The target is an LprI family lysozyme inhibitor protein from Xanthomonas.

Target sequence: MKPSKVKTDCSRVAAAKDREACFLALPAKECEALGSACLALQQARTIENEMAAAEKNIISKARASYASYTADDPAYLDDLEKDFAASANAWRTYRDTYCQAEPLVQGMSRNEQDALSTACKMSITRSRIEQLEQLAKSIP

Starting minibinder sequence: SMKQIIRTAMQHLKAFTRDPEAKRIIEESEDELLEAFEEGPEAFEEAAERFMERIEEASDDEALRNLVELVAEALIRLVREAAERARR

Modelled complex:
């Protein structure tokens, strides 16, 4: 049984993750009509996908470059991938919680928390992508 | 403080872009916004609009343009709210 459709102003959704999901689900034309807040969130999804691709590239390069290590250490590549994935997930948790807290620590009204949190997330995600690109270059 | 909020938001914009010209504009605009904040909300809005225009002229990066607009509009509203609370 499907719930009844309810018109929801995405800006009124209480939980920040649900609010973001609401905006990300909007059709492109409706998002454009809402302006920079909606567009920035959809662009943040694009940057998130770039980070995920950078992470996959690191694993792919490492598995190729270090394939011979499994002769002496059969778990090497699986452990590498697990440790890296765990680190990547921890970093995302750090990003999301820090950027949610940062505007509040500065005493900002709740009305603008989302805008400044978005700028925080996009900023440090872009920096993380650079870090991941440098790490990938260190792989032979 | 409102000045710290302005500085933090502008630093995020600066860190977001890899374009040296955009970074320079953001640095200069941070100083102008902080000065305009002391003049009042109308001066701040004018400075924020100039900032958005300078980025639009200097950069074709749609993500940067949209993020600058998001931040600048948020700061305009915050400065306006702060000014209204200070009045009695």
């Amino acid at each position: 049984m499907k719930p009844s459709k309810v018109k929801t102003d995405c800006s009124r959704v209480a939980a920040a993750k649900d609010r973001e999901a609401c905006f990300l689900a909007l059709p492109a034309k409706e998002c454009e009509a809402l302006g920079s807040a909606c567009l920035a969130l959809q662009q943040a999804r694009t940057i998130e996908n770039e980070m995920a691709a950078a992470e996959k590239n690191i694993i792919s390069k490492a598995r190729a470059s270090y394939a011979s290590y499994t002769a002496d250490d059969p778990a090497y590549l699986d452990d590498l991938e697990k440790d890296f994935a765990a680190s990547a997930n921890a970093w995302r948790t750090y990003r999301d919680t820090y950027c949610q807290a940062e505007p509040l620590v500065q005493g900002m009204s709740r009305n603008e928390q989302d805008a400044l949190s978005t700028a925080c997330k996009m900023s440090i995600t872009r920096s993380r992508i650079e870090q991941l690109e440098q790490l990938a270059k260190s792989i032979p | 403080s409102m000045k710290q909020i302005i500085r933090t938001a502008m630093q995020h914009l600066k860190a977001f872009t890899r374009d040296p010209e955009a970074k320079r504009i953001i640095e200069e605009s941070e100083d102008e916004l902080l000065e305009a904040f002391e003049e009042g909300p109308e001066a701040f809005e004018e400075a924020a609009e100039r900032f958005m225009e300078r980025i639009e002229e200097a950069s074709d990066d749609e993500a940067l343009r949209n993020l600058v607009e998001l931040v600048a509009e948020a700061l305009i509203r915050l400065v306006r709210e702060a000014a209204e609370r200070a009045r009695r």

Nothing here was measured: all structures and effects on binding are a model's predictions.

The first trial, S1E+L67K+A74Y+L78M, is computed to be strongly unfavorable relative to the starting design. The variant cannot be placed reliably on the target, so its contacts are unknown. In the starting binder, L67 on helix 4 rests against target A119 and M122. Burying a charged lysine there is a plausible cost, as is crowding target E112 with a tyrosine at binder position 74, but neither is tested alone.

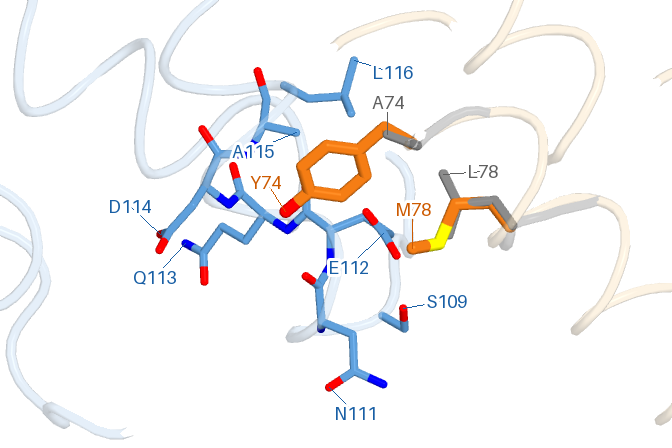
A74Y+L78M, laid onto the earlier design's pose near target E112 and A115, with old side chains gray, new ones orange and target residues blue. In every panel, a dashed line is a polar contact in that particular model; the discussion ignores those that don't recur across predictions.

The next trial, T8L+H12Y+R18Y+E81L, is computed to be unfavorable. On binder helix 1, leucine at position 8 cannot make threonine's hydrogen bond to target Q106, although Y12 preserves one to target E102. In the following loop, Y18 gives up arginine's salt bridges to target E130 and E133 and bonds to the backbone of target R126. The lost polar pairings may outweigh that gain.

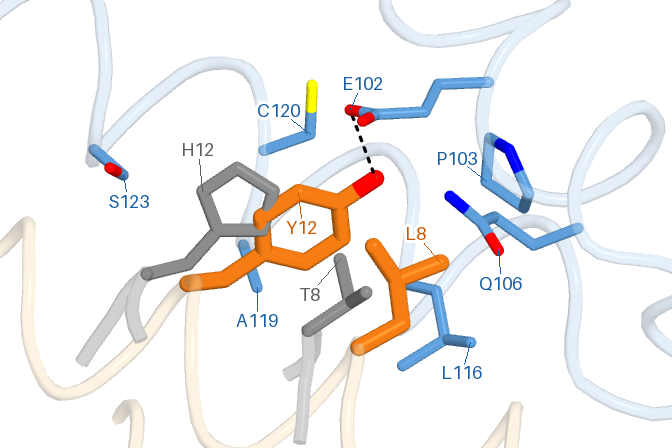
T8L+H12Y beside target E102, Q106 and S123.

A15L is computed to be neutral, so the starting design remains the running best. Alanine on helix 1 only grazes target S123, and the larger leucine does no more, while binder H12 loses its hydrogen bond to that serine.

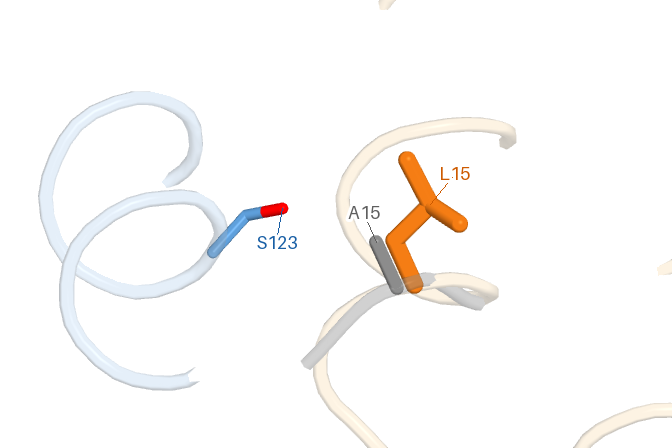
A15L next to target S123.

For S1Q+I5T+T8K+H12L, the computed effect is unfavorable. Binder K8 gains a salt bridge to target E102, but the threonine's hydrogen bond to target Q106 disappears, as does position 5's contact with that glutamine. Binder L12 also cannot replace histidine's hydrogen bond to target E102. The new charge pair apparently fails to repay these losses.

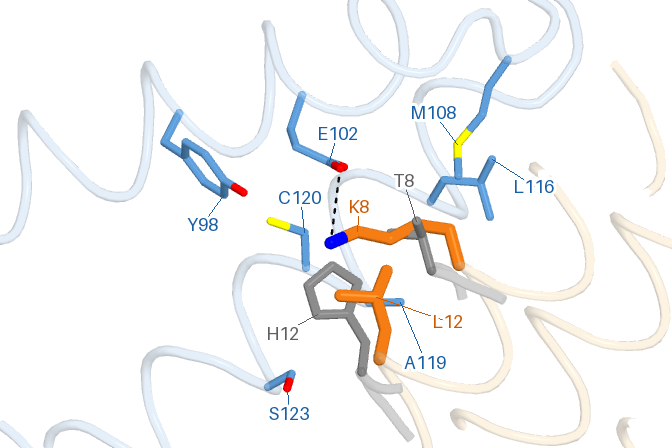
T8K+H12L with target E102, M108, A119 and S123.

With A15I, the computed outcome is essentially unchanged, and the substitution is not kept. Isoleucine does settle against target S123, but binder F16 loses contact with that residue and binder R18 loses its salt bridge to target E133. Gain and losses may cancel.

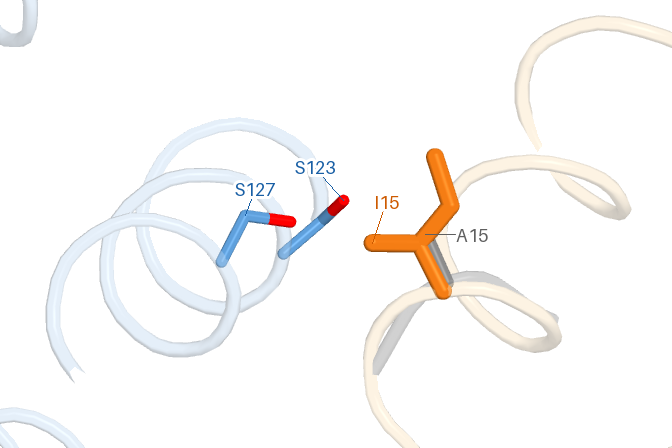
A15I near target S123 and S127.

The pair A9L+L67F is computed to be strongly unfavorable. Binder L9 now meets target L116, and binder F67 retains leucine's neighbors, target A119 and M122. However, binder H12, F16 and L70 lose packing against target E102, S123 and T118, respectively. One reading is that added bulk at either site props the surfaces apart.

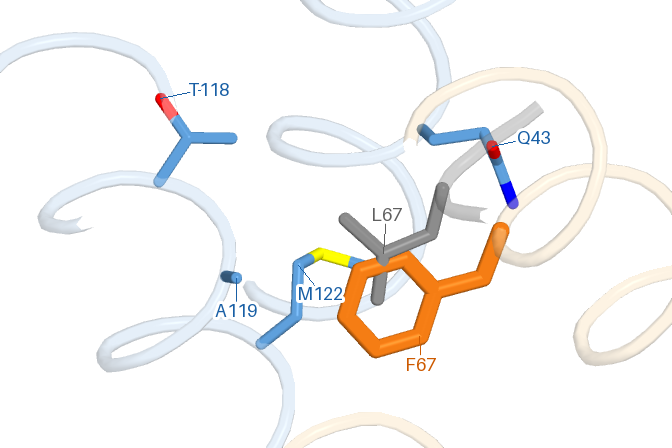
L67F among target Q43, T118, A119 and M122.

E62R+L67Y+L78G+E81P is computed to be unfavorable. Binder Y67 finds hydrogen bonds to the target backbone at A40 and A44, but glycine at position 78 surrenders most of leucine's contact with target M108 and E112. Glycine and proline also tend to destabilize helices, so the end of helix 4 may suffer.

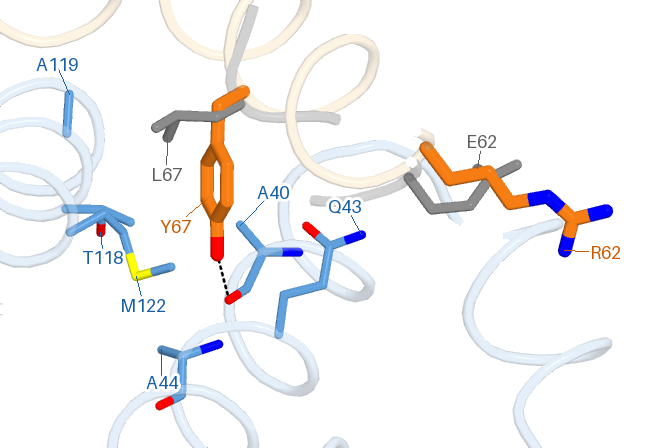
E62R+L67Y with target A40, Q43, A44 and M122.

On its own, H12R is computed to be unfavorable. Histidine hydrogen-bonds to target E102 and S123 while nestling against target A119 and C120. Arginine makes a salt bridge to that glutamate but loses the packing against it and the alanine. This site seems to value the fit of a compact polar ring above a full charge.

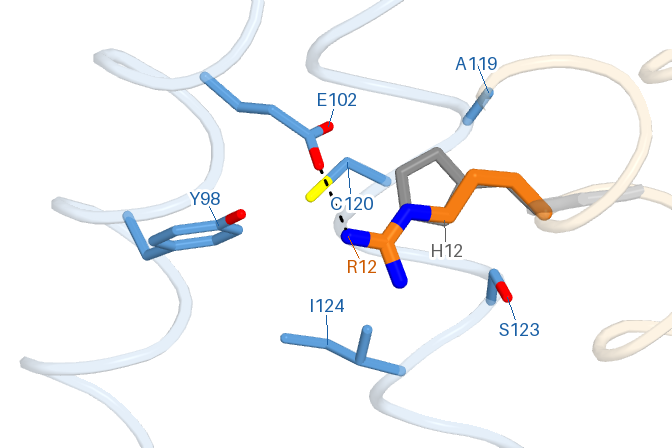
H12R amid target E102, A119, C120 and S123.

The substitution L78Q is computed to be favorable and gives a new running best. Leucine, late in helix 4, lies against target M108 and E112. Glutamine keeps the methionine contact and hydrogen-bonds to both the backbone and side chain of target S109, suggesting that an amide suits this loop's exposed polar groups. Binder E81 loses its own bond to that serine, but also its close approach to the like-charged target E112.

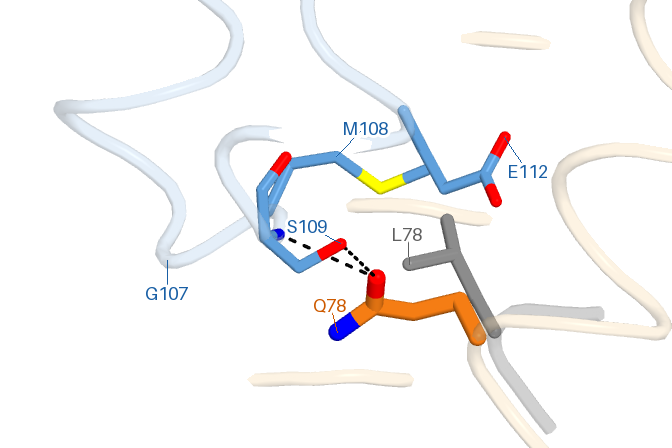
L78Q beside target M108, S109 and E112.

Added to that design, N66T+A74K is computed to be strongly unfavorable. Threonine on helix 4 loses asparagine's hydrogen bond to target Q43. Lysine gains a salt bridge to target D114, yet binder I5, H12 and R77 all lose some packing. A long side chain replacing alanine may disturb how the binder sits, though the two substitutions cannot be separated.

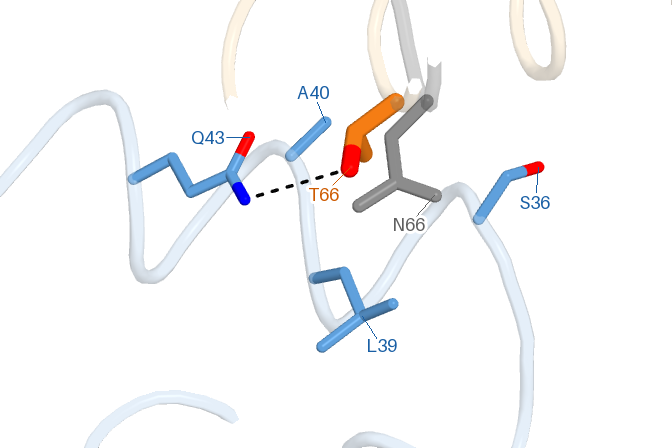
N66T with target S36, L39, A40 and Q43.

F16L+E62P+R65K+N66I is computed to be favorable, and all four substitutions join the running best. Binder I66 trades the hydrogen bond to target Q43 for broader contact along target S36, L39, A40 and Q43, a partly nonpolar surface that plausibly suits isoleucine. Binder P62 also meets that glutamine, while K65 has no lasting target partner. Binder L16 keeps phenylalanine's contacts except target I47. No single substitution can claim the gain.

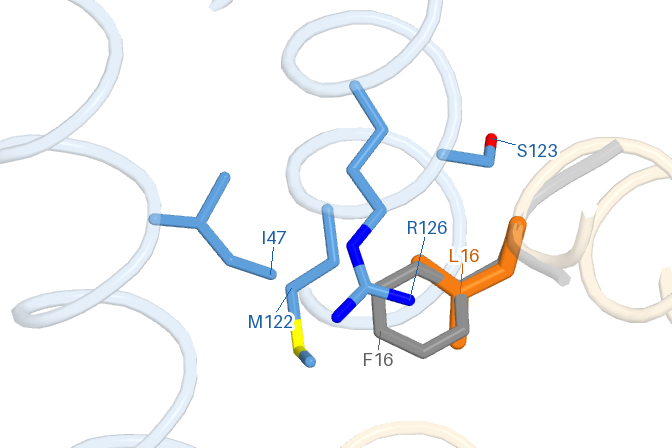
F16L facing target I47, M122, S123 and R126.

The computed effect of L16S is strongly unfavorable. Leucine, at the end of helix 1, lies against target M122, S123 and R126, and its backbone hydrogen-bonds to the arginine. Serine retains only the methionine contact, and binder D61 loses its salt bridge to target R126. A sizable hydrophobic side chain seems to hold the surrounding polar contacts in place.

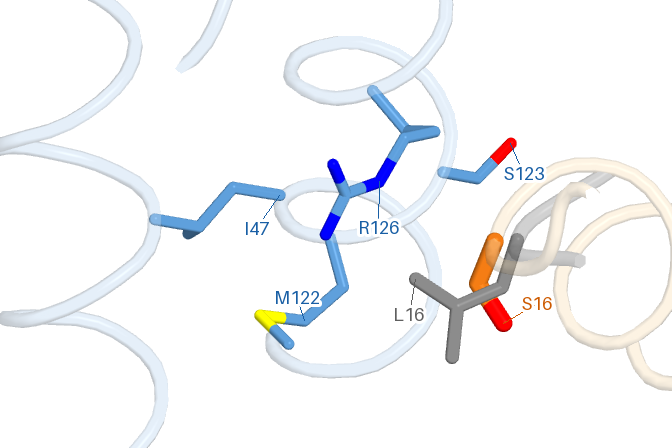
L16S with target M122, S123 and R126.

Together, A9Y+D61T+I66Q+Q78F are computed to be strongly unfavorable. No dependable bound arrangement emerges, so only the old contacts offer clues. Threonine removes the binder charge that pairs with target R126, glutamine puts a polar group where isoleucine meets target L39 and A40, and phenylalanine lacks the amide that bonds to target S109. Any of these, or the bulk of binder Y9, could contribute.

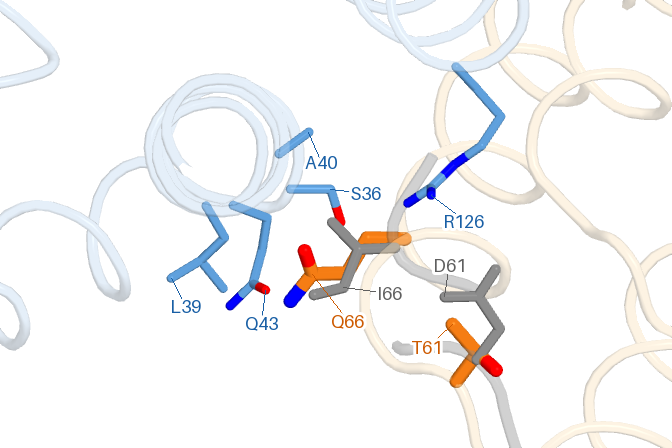
D61T+I66Q with target L39, A40, Q43 and R126.

Q11R+L16F is computed to make little difference and is not carried forward. On helix 1, arginine forms a salt bridge to target E102 where glutamine had no regular partner. Phenylalanine regains target I47, while binder P62 and L67 lose touch with target Q43 and T118, respectively. Position 16 appears to accept either hydrophobic residue, although opposing effects could be hidden in the pair.

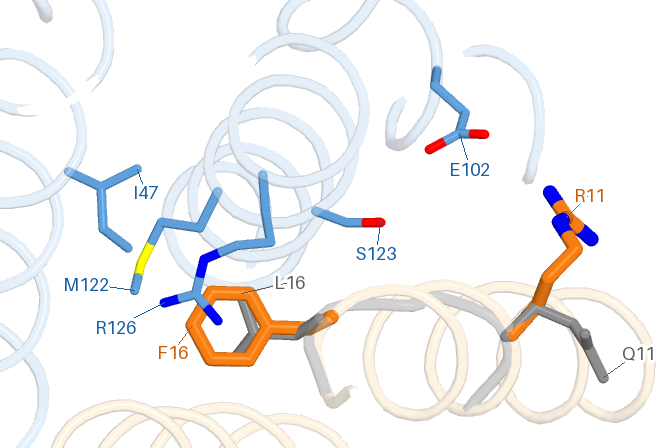
Q11R+L16F near target I47, E102, M122 and R126.

The combination Q11R+L70Y is computed to be favorable and becomes the running best. Binder R11 again pairs with target E102. On helix 4, tyrosine keeps leucine's contacts with target S36, A37, A115 and T118, extends to target A40 and D114, and hydrogen-bonds to the target backbone at A115. Since Q11R brought no net gain in the preceding trial, tyrosine is the likelier contributor, but this trial does not isolate it.

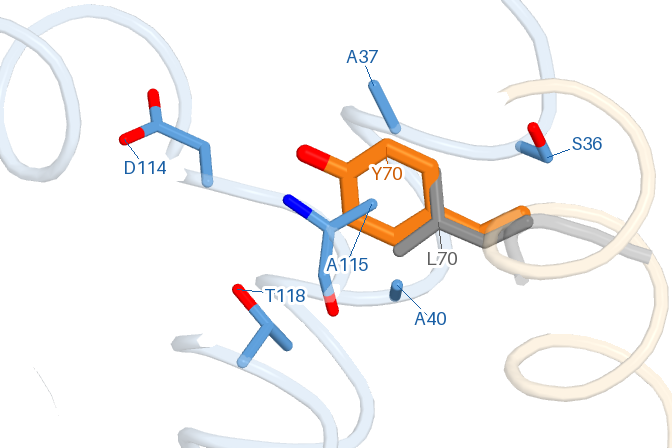
L70Y among target S36, A37, A40, D114, A115 and T118.

Y70I is computed to be unfavorable, so tyrosine stays. Isoleucine still touches target S36, A40 and A115, but loses target A37, D114 and T118 along with the backbone hydrogen bond. This single substitution supports the inference that tyrosine's reach and hydroxyl suit the space between these two target helices.

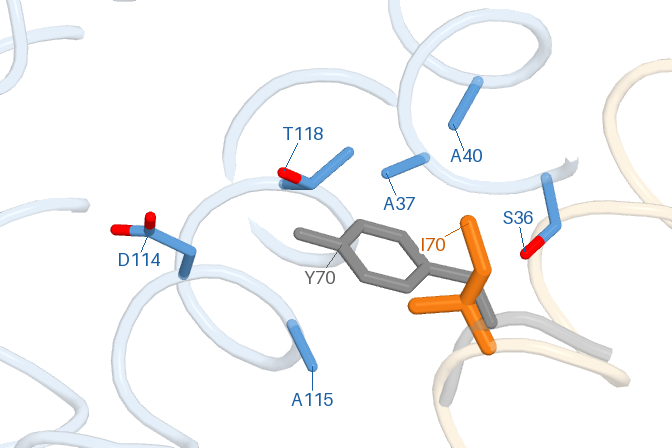
Y70I among target S36, A37, A40, D114, A115 and T118.

The overall best design carries Q11R+F16L+E62P+R65K+N66I+L70Y+L78Q. It is computed to be far more favorable than the start, and its interface is predicted with confidence.

Final sequence: SMKQIIRTAMRHLKALTRDPEAKRIIEESEDELLEAFEEGPEAFEEAAERFMERIEEASDDPALKILVEYVAEALIRQVREAAERARR

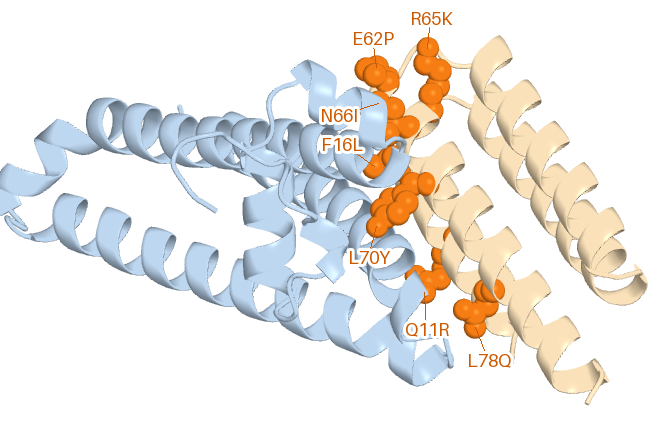
The whole final complex, with the target pale blue, the binder pale orange and side chains that differ from the start as orange spheres.

The predictions favor a binder that engages this target through helices 1 and 4. On helix 1, they favor histidine at position 12, facing target E102 and S123, and leucine or phenylalanine at 16, against target M122 and R126. On helix 4, they favor tyrosine at 70, reaching the backbone of target A115, and glutamine at 78, bonding to target S109. Binder I66 and L67 supply aliphatic packing, while binder R11, R18, D61 and R77 pair with target E102, E130, R126 and E112, respectively, though none of these is tested alone.

The predictions disfavor serine at binder position 16, isoleucine at 70 and arginine at 12, and give no reward for extra bulk at 15. Less certainly, because the evidence comes from combined substitutions, they argue against replacing L67, enlarging the alanines at 9 and 74, or putting glycine or proline late in helix 4. A new salt bridge is not enough to earn a favorable prediction when the packing around it suffers.